The binder, an antibody Fv, covered a patch of a DUF1566 domain-containing protein from Rhizobacter sp. This surface was built mostly of loops, with a few strand residues and the tail of the target chain, and it mixed aromatic and charged side chains. Every structure and binding effect described here was predicted, and none was measured.

Target sequence: MDDWSKSFLSLRTVRGHFDGGPWTASVDRWGGERHQAMQCLAQHASSEAATAAQIAKWMGPPEQRLRCPSVECTAFSATAGNTSEVWVYHWRGAHDRLGFVMTAGRVRAASWAYVGE

Starting binder: VH: DVQLQESGPSLVKPSQTLSLTCSVTGDSITSDRWSWIRKFPGNRLEYMGFVLGDGKVRYNPSLKSRISITRDTSKNQYYLDLNSVTTEDTATYYCANRGLAYWGQGTLVTVSA VL: DIVLTQSPATLSVTPGNSVSLSCRASQSVDKKLHWYQQKSHESPRLLIKYASHLESGIPSRFSGSGSGTDFTLSINSVETEDFGMYFCQQSYKFPSTFGGGTKLEIK

Co-folded model of the target and the binder:
């Protein structure tokens, strides 16, 4: 867990192609270091029903907190009855985003939204 | 670095299926998002759809019942199939990746009786 | 779908002069607006990504600005190699859409 958290937090500061910088394999490549770290963190958070505090410890503050229900929440399949919010972490320039679907401060599911170009 | 090249027939009859191949060198098709775009006569561009590194696809709703994007990872190729074409599908077809930073050279497909 | 309207449709310019091309979106696309050049018989070439970021290998005479609905591509001191078509593209909502283009031609 600590290795994936450390990797993500370090790579989160790197400006890749989708953030206006040069193409950078560690942050832009599908299945690359950043993507893999986020997938592993998402899987762990889902299996543990992680608290909001645990997610913040592993990944830092989210880029966005979506109040549900809303059109934006449907992008993350956040349609279950008591979904209160989605914590959104960007992978590639807000195009490819990881959402933690929260109920009462705990992760119910982790969901990816891939917008495309 | 990455190179993309479209191939397939340049002439297709109405009601047939338009089938194109994008051959990729310099990277694996499992490492990116791979797109099809077309340019009609008169300079109108249309984003057709993409396939992700894990094989999931997304299609422009305007084409959803006619379009299929598939891939063969062992050949490092991905494919466009467009069913039931009409003369309005005459266009130059492009494959592209990396946020549309890299494009193939394009292939003109004419739909004509 | 988000409609991108480019103006003018054609822009005639003498090499050495500077120009600005406009792209207007039917709704906010934040900064998810990109600019391409396409010369005759060539593929589109990415110039500017995310409104204002110059793609690697593109000359610094190209620049972009804007956010939300109004975007501008500027070319300082147009060179003869710059003539051709220019397209904007939004990546804010799927499906991605393109503007109708501006033709930059010699005066």
């Amino acid at each position: 867990m600590d290795d994936w958290s450390k990797s993500f937090l370090s790579l989160r500061t790197v400006r890749g192609h989708f953030d206006g910088g040069p193409w950078t394999a560690s942050v832009d490549r599908w299945g690359g270091e950043r993507h893999q770290a986020m997938q592993c963190l998402a899987q762990h958070a889902s299996s543990e029903a992680a608290t909001a505090a645990q997610i913040a410890k592993w990944m830092g503050p989210p880029e966005q907190r979506l109040r549900c229900p809303s059109v934006e929440c449907t992008a993350f399949s956040a349609t279950a009855g008591n979904t209160s919010e989605v914590w959104v972490y960007h992978w590639r320039g807000a195009h490819d985003r990881l959402g933690f679907v929260m109920t009462a401060g705990r992760v119910r599911a982790a969901s990816w939204a891939y917008v495309g170009e | 670095d990455v190179q993309l090249q479209e191939s397939g027939p340049s002439l297709v009859k109405p009601s047939q299926t338009l089938s194109l191949t994008c051959s990729v060198t310099g990277d694996s098709i499992t490492s990116d998002r791979w797109s099809w775009i077309r340019k009609f006569p008169g300079n109108r561009l249309e984003y057709m759809g993409f396939v992700l590194g894990d094989g999931k696809v997304r299609y422009n709703p305007s084409l959803k019942s006619r379009i299929s994007i598939t891939r063969d990872t062992s050949k490092n190729q991905y494919y466009l199939d467009l069913n039931s074409v009409t003369t309005e599908d005459t266009a130059t077809y492009y494959c592209a990746n990396r946020g549309l930073a890299y494009w193939g050279q394009g292939t003109l497909v004419t739909v004509s009786a | 779908d988000i409609v991108l309207t480019q103006s003018p449709a054609t822009l005639s310019v003498t090499p050495g002069n500077s120009v600005s091309l406009s792209c207007r979106a039917s709704q906010s696309v934040d900064k998810k607006l990109h600019w391409y050049q396409q010369k005759s018989h060539e593929s589109p070439r990415l110039l500017i990504k995310y409104a204002s970021h110059l793609e690697s290998g593109i000359p610094s005479r190209f620049s972009g600005s804007g956010s939300g609905t109004d975007f501008t591509l500027s070319i300082n001191s147009v060179e003869t190699e710059d003539f051709g078509m220019y397209f904007c593209q939004q990546s804010y909502k799927f499906p991605s859409t393109f503007g109708g283009g501006t033709k930059l031609e010699i005066k």

Numbering runs sequentially along each chain, without an antibody scheme. Each variant was compared with the parent, the best design up to that point.

## Variant 1

Light-chain phenylalanine 94, which grazed target Val115, was changed to valine. The substitution was predicted to reduce affinity. No reliable pose emerged, so the cause was unclear, though a small branched side chain may cover this spot less well than a ring.

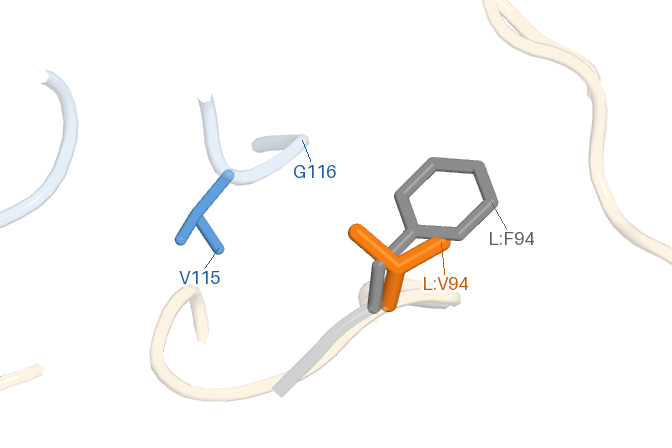
Light-chain phenylalanine 94 to valine near target Val115 and Gly116, with the old side chain gray, the new one orange and target residues blue. Each close-up shows one of several predicted models, with close polar atoms joined by dashes; the discussion ignores those that don't recur across predictions.

## Variant 2

Light-chain lysine 32, resting against target His95, became glutamate. With this change, predicted affinity rose, and the variant became the parent. Glutamate kept the contact, although light-chain Tyr50 lost its hydrogen bond to the same histidine. An acid plausibly suited a histidine neighbour better than a positive charge did.

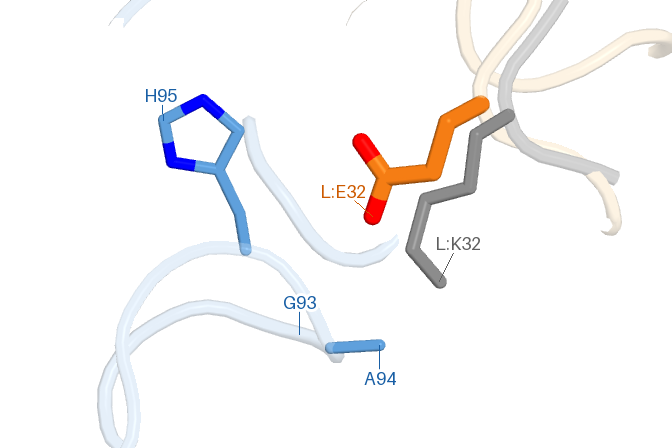
Light-chain lysine 32 to glutamate, with target Gly93, Ala94 and His95.

## Variant 3

The heavy chain took aspartate 27 to leucine, aspartate 32 to asparagine and leucine 52 to methionine. The old residues had, respectively, formed a salt bridge with target Arg29, packed against Trp23, and touched Trp30 and Tyr114. The modelled binder bound far less avidly. Its placement was uncertain; leucine could not keep the salt bridge, but no single substitution could be blamed.

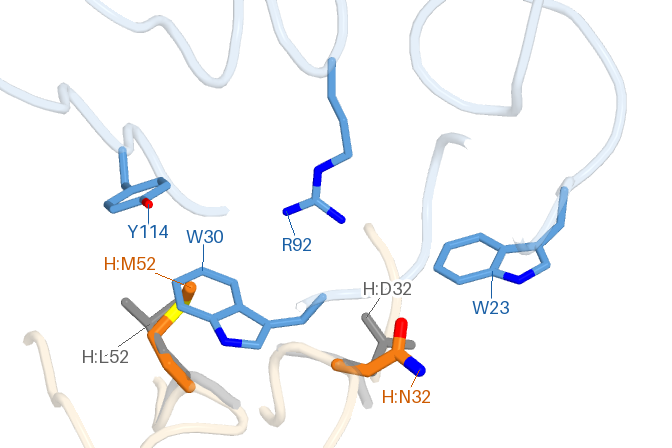
Heavy-chain leucine 52 to methionine and aspartate 32 to asparagine, laid onto the parent's pose, with target Trp23, Trp30, Arg92 and Tyr114.

## Variant 4

Heavy-chain glycine 99 to alanine and alanine 101 to glutamate accompanied light-chain phenylalanine 94 to tyrosine. The glycine had brushed target His17, Phe18 and Glu117, the alanine had brushed His17, and the phenylalanine lay against Val115. Binding was expected to weaken greatly, and no dependable pose was found. All three substitutions added bulk, so crowding was one possible cause.

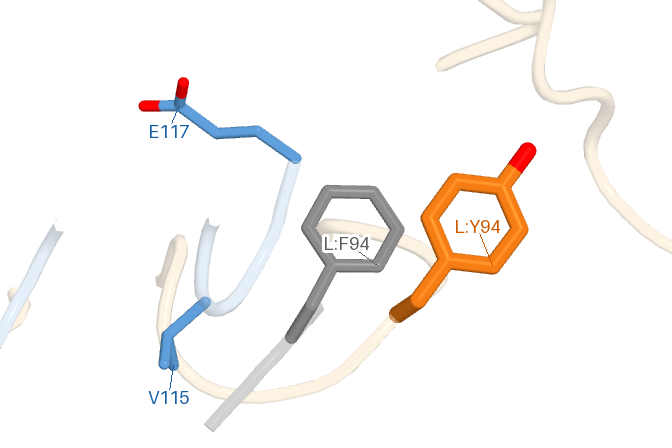
Light-chain phenylalanine 94 to tyrosine, with target Val115 and Glu117.

## Variant 5

Heavy-chain aspartate 54, which leaned on target Trp30, became leucine. The substitution sharply reduced predicted affinity and left the pose unresolved. Although leucine might seem a natural partner for tryptophan, the aspartate's polarity or its influence on loop shape may have mattered more.

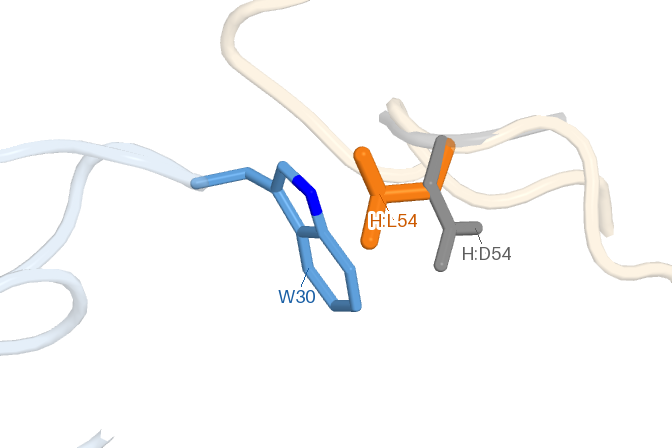
Heavy-chain aspartate 54 to leucine, laid onto the parent's pose, with target Trp30.

## Variant 6

Heavy-chain aspartate 32 to glycine was paired with light-chain serine 91 to threonine. The aspartate had contacted target Trp23, and the serine Glu117. When the binder carried both, its computed affinity fell steeply. Without a trustworthy pose, the lost side chain and the added branch could not be judged separately.

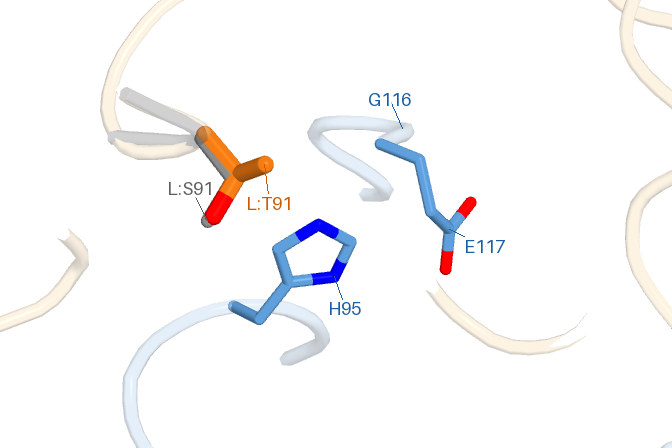
Light-chain serine 91 to threonine, laid onto the parent's pose, with target His95, Gly116 and Glu117.

## Variant 7

The heavy chain took aspartate 32 to glutamate, arginine 33 to glutamate and glycine 53 to tyrosine. The aspartate had touched target Trp23, and the glycine had skimmed Trp30. The arginine had formed salt bridges with target Asp96 and Glu117, touched Gly116 and sat near the like-charged Arg92.

The binder was predicted to bind much less avidly, and it could not be placed with confidence. Reversing the charge beside two target acids probably created repulsion, though the other substitutions may have contributed.

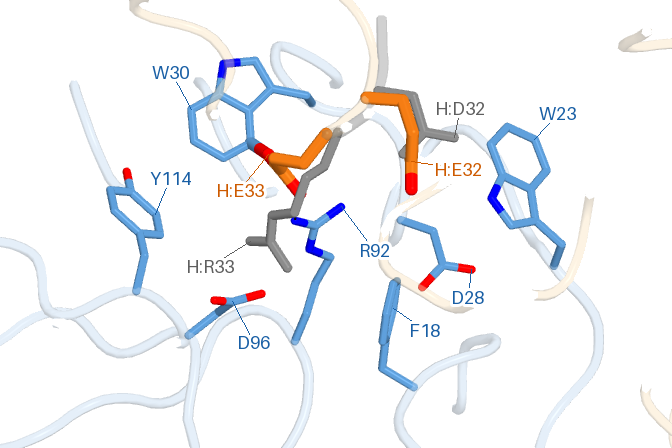
Heavy-chain arginine 33 and aspartate 32 to glutamate, with target residues including Trp23, Arg92 and Asp96.

## Variant 8

Heavy-chain glycine 53, in marginal contact with target Trp30, became methionine. Modelled binding weakened greatly. Methionine packed against Trp30 and light-chain Tyr92 reached target Ala94, but heavy-chain Asp54 lost its contact with Trp30. The loop probably needed glycine's small size or backbone freedom.

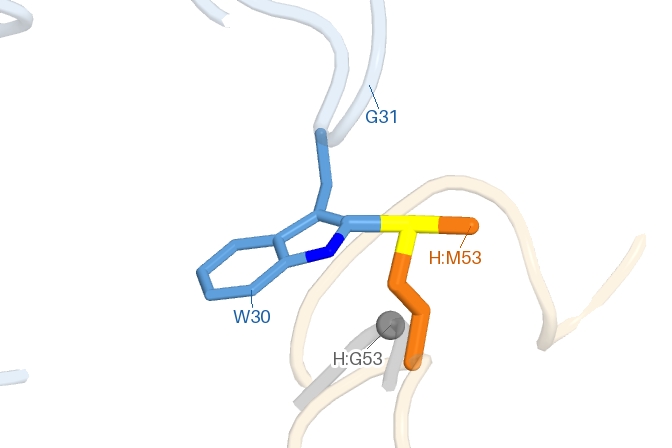
Heavy-chain glycine 53 to methionine, with target Trp30 and Gly31.

## Variant 9

Light-chain serine 91, lying against target Glu117, became tyrosine. The substitution was roughly neutral for predicted affinity, and the parent was kept. Tyrosine touched target Phe18, His95 and Glu117 and hydrogen-bonded to the Phe18 backbone. Light-chain Tyr50 shifted from Phe18 to target Asp19 and Gly20, while light-chain Lys49 lost its hydrogen bond to target His17. Gains and losses seemed to cancel.

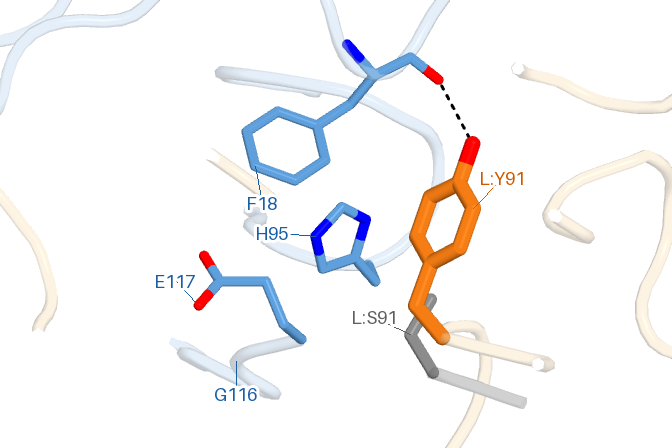
Light-chain serine 91 to tyrosine, with target Phe18, His95, Gly116 and Glu117.

## Variant 10

Light-chain tyrosine 92, only just in reach of target Val115, became lysine. Computed affinity rose, making this the parent. The new residue hydrogen-bonded to target His95 through its own backbone, so the benefit may have come from loop positioning rather than charge.

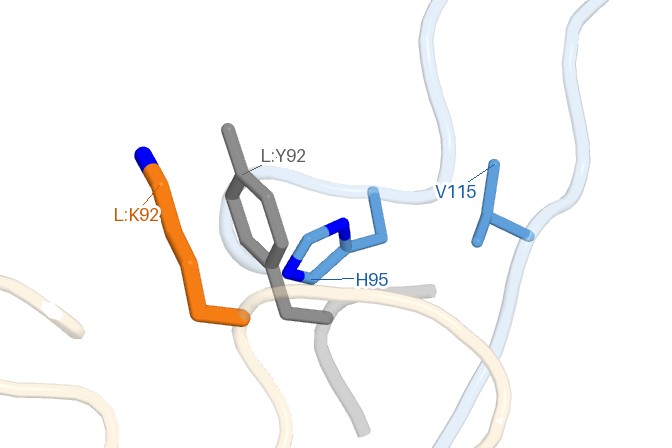
Light-chain tyrosine 92 to lysine, with target His95 and Val115.

## Variant 11

Heavy-chain leucine 52 to asparagine came with light-chain leucine 54 to arginine. The first leucine had packed against target Trp30 and Tyr114; the second had no stable target contact. The binder was expected to bind far more avidly, and both substitutions were carried forward.

Asparagine touched only Trp30, and the arginine stayed clear of the target. Heavy-chain Asp32 gained a salt bridge with target Arg92, and light-chain Ser96 a backbone-to-backbone hydrogen bond with target Glu117. Light-chain Glu32 and Ser91 lost some packing. The binder may have settled into a better fit, but neither substitution was tested alone.

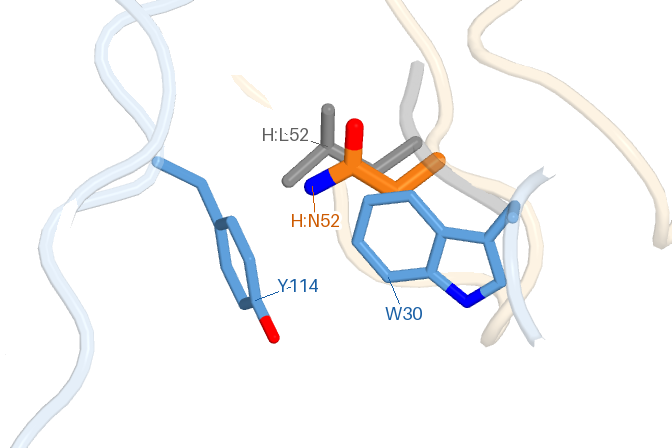
Heavy-chain leucine 52 to asparagine, with target Trp30 and Tyr114.

## Variant 12

Heavy-chain valine 57, which made no lasting target contact, became threonine. Predicted binding persisted essentially unchanged, and the parent stayed. The similarly shaped threonine also sat away from the target, which probably explained the indifference.

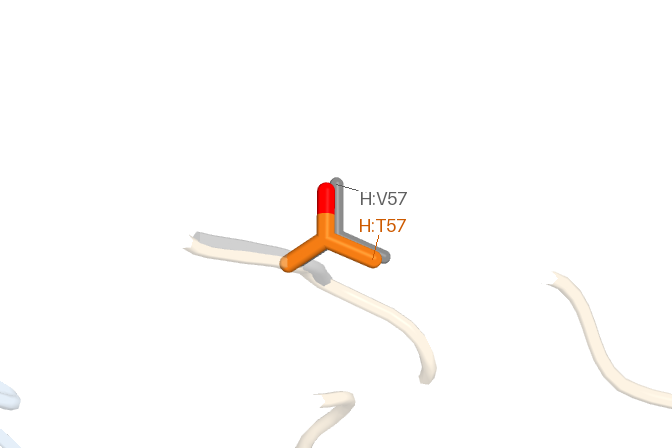
Heavy-chain valine 57 to threonine, with no target residue near enough to draw.

## Variant 13

The heavy chain took threonine 30 to serine and glycine 53 to tyrosine, both at positions that had grazed target Trp30. The pair greatly reduced predicted affinity.

Serine made no steady contact. Tyrosine packed against target Trp30, Gly31 and His35 and hydrogen-bonded to Gln39. However, heavy-chain Ser31 lost its backbone hydrogen bond with Trp30, and heavy-chain Asp32 traded its salt bridge with target Arg92 for contacts with Arg29 and Trp30. As with methionine, bulk at position 53 seemed to displace neighbouring residues.

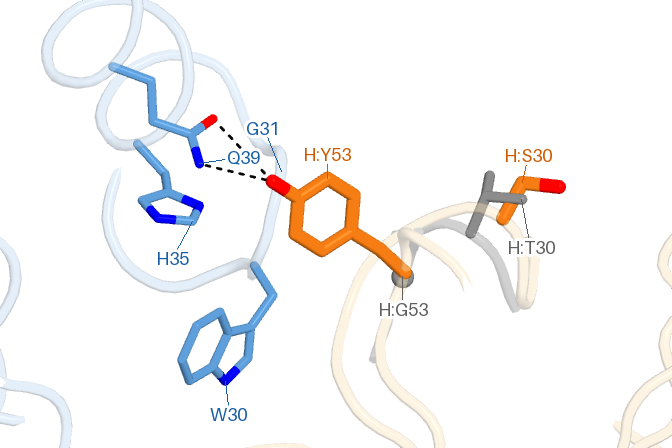
Heavy-chain glycine 53 to tyrosine and threonine 30 to serine, with the parent laid onto the new pose beside target Trp30, Gly31, His35 and Gln39.

## Variant 14

Heavy-chain arginine 58 to phenylalanine joined light-chain lysine 49 to leucine and serine 91 to alanine. The arginine had hydrogen-bonded to the target's Val115 backbone, and the serine to His95. The lysine had bonded to target His17 and the Gly21 backbone while packing against His17 and Gly20.

With these changes, computed affinity fell heavily. Phenylalanine and leucine made no stable contact, alanine merely brushed target Glu117, and heavy-chain Asp32 lost its salt bridge. Removing polar side chains from several hydrogen-bonding sites was the likely cost.

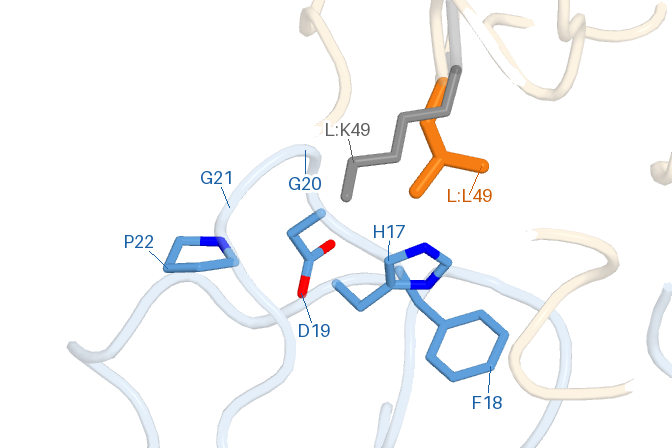
Light-chain lysine 49 to leucine, with the target loop from His17 to Pro22.

## Variant 15

The heavy chain took arginine 33 to asparagine, phenylalanine 50 to leucine and arginine 98 to threonine. Arg33 had bridged target Asp96 and Glu117, and Phe50 had covered target Val115 and Gly116. Arg98 had packed against target Trp23 and bonded through its backbone to His17.

The modelled binder bound much less avidly. Asparagine touched only target Trp30, leucine only Gly116 and threonine only Phe18. Heavy-chain Asp32 lost its salt bridge, and light-chain Ser96 its hydrogen bonds to target Glu117. The smaller, uncharged side chains probably loosened the hold on the target's tail.

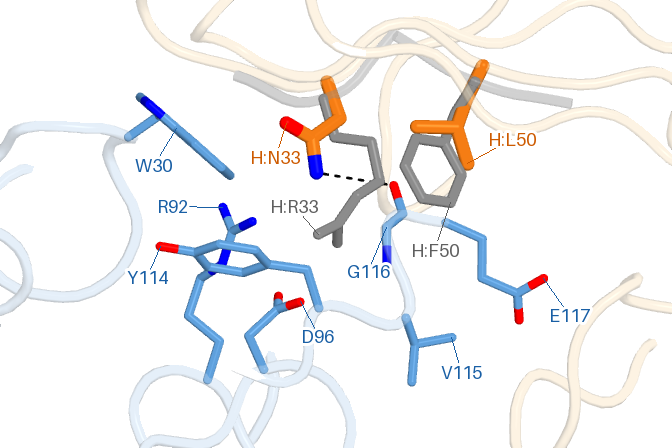
Heavy-chain arginine 33 to asparagine and phenylalanine 50 to leucine, with target residues including Trp30, Asp96, Val115, Gly116 and Glu117.

## Variant 16

Heavy-chain serine 31 to glycine and tryptophan 34 to tyrosine came with light-chain serine 52 to lysine. Only heavy-chain Ser31 had steadily touched the target, packing against Arg29 and sharing a backbone hydrogen bond with Trp30. Binding was predicted to strengthen, and this variant became the parent.

Glycine kept only the backbone bond, and the other two stayed off the target. Light-chain Glu32 and Ser91 regained packing against target His95 and Glu117, respectively, while heavy-chain Tyr47 let go of Glu117. These small shifts did not clearly explain the gain.

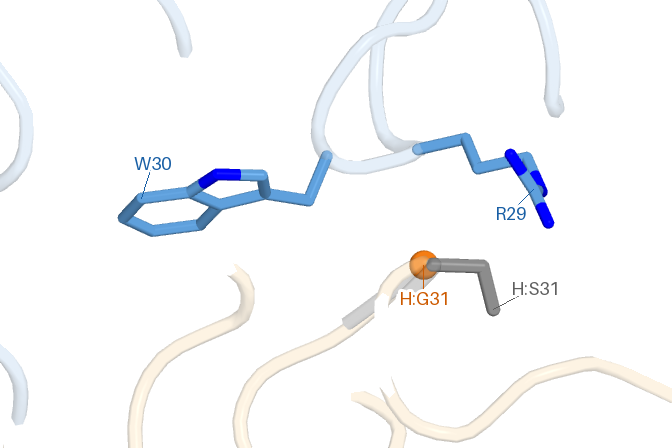
Heavy-chain serine 31 to glycine, with target Arg29 and Trp30.

## Variant 17

Heavy-chain phenylalanine 50, lying across target Val115 and Gly116, became isoleucine. The substitution reduced predicted affinity. Isoleucine contacted target Glu117 instead, and several other binder residues gained contacts there. Heavy-chain Asp32 lost its salt bridge, and light-chain Glu32 and Ser91 lost contacts with target His95. A flat ring probably fitted this stretch better than either isoleucine or leucine.

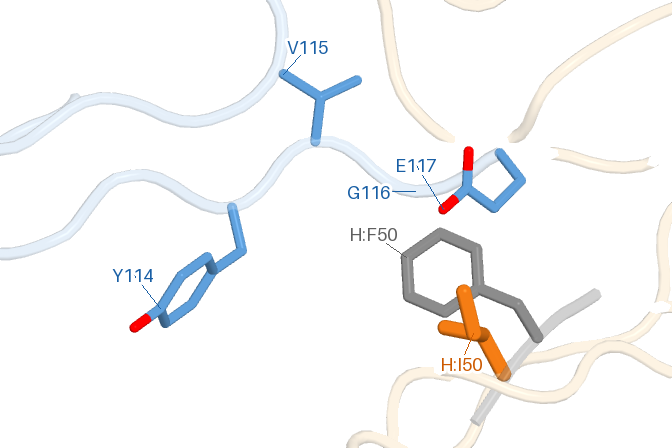
Heavy-chain phenylalanine 50 to isoleucine, with target Tyr114, Val115, Gly116 and Glu117.

## What the predictions favored

Variant 16 was the best design, with a confidently modelled interface and much stronger predicted binding than the start. It carried heavy-chain Gly31, Tyr34 and Asn52, and light-chain Glu32, Lys52, Arg54 and Lys92.

Final binder: VH: DVQLQESGPSLVKPSQTLSLTCSVTGDSITGDRYSWIRKFPGNRLEYMGFVNGDGKVRYNPSLKSRISITRDTSKNQYYLDLNSVTTEDTATYYCANRGLAYWGQGTLVTVSA VL: DIVLTQSPATLSVTPGNSVSLSCRASQSVDKELHWYQQKSHESPRLLIKYAKHRESGIPSRFSGSGSGTDFTLSINSVETEDFGMYFCQQSKKFPSTFGGGTKLEIK

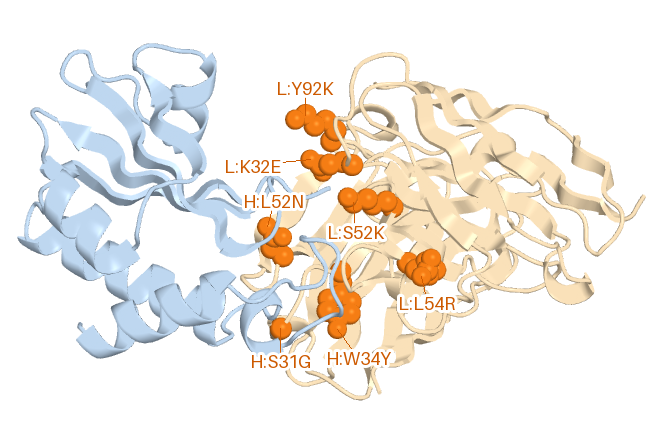
The final complex, with the target pale blue, the binder pale orange and side chains that differ from the start as orange spheres.

The predictions favored matched charges on the heavy chain: Asp27 for target Arg29, Asp32 for target Arg92, and Arg33 for target Asp96 and Glu117. They also favored heavy-chain Phe50 over target Val115 and Gly116, with heavy-chain Arg58 bonding to the backbone there. Target Trp30 was best met by small or polar residues, namely heavy-chain Gly31, Asn52, Gly53 and Asp54.

On the light chain, the models preferred glutamate at 32 beside target His95, lysine over tyrosine at 92 and phenylalanine at 94, while 91 accepted serine or tyrosine. Light-chain Lys49 and heavy-chain Arg98 held the target's His17 loop. Support for these two, for heavy-chain Asn52, Gly31 and Arg58, and for the salt bridges came from combined substitutions and was less certain.

The changes to avoid were bulk at heavy-chain 53, leucine at heavy-chain 54, branched aliphatic replacements for the two phenylalanines, and removal of charged or hydrogen-bonding partners. New contacts did not improve predicted binding when they displaced those already holding the interface.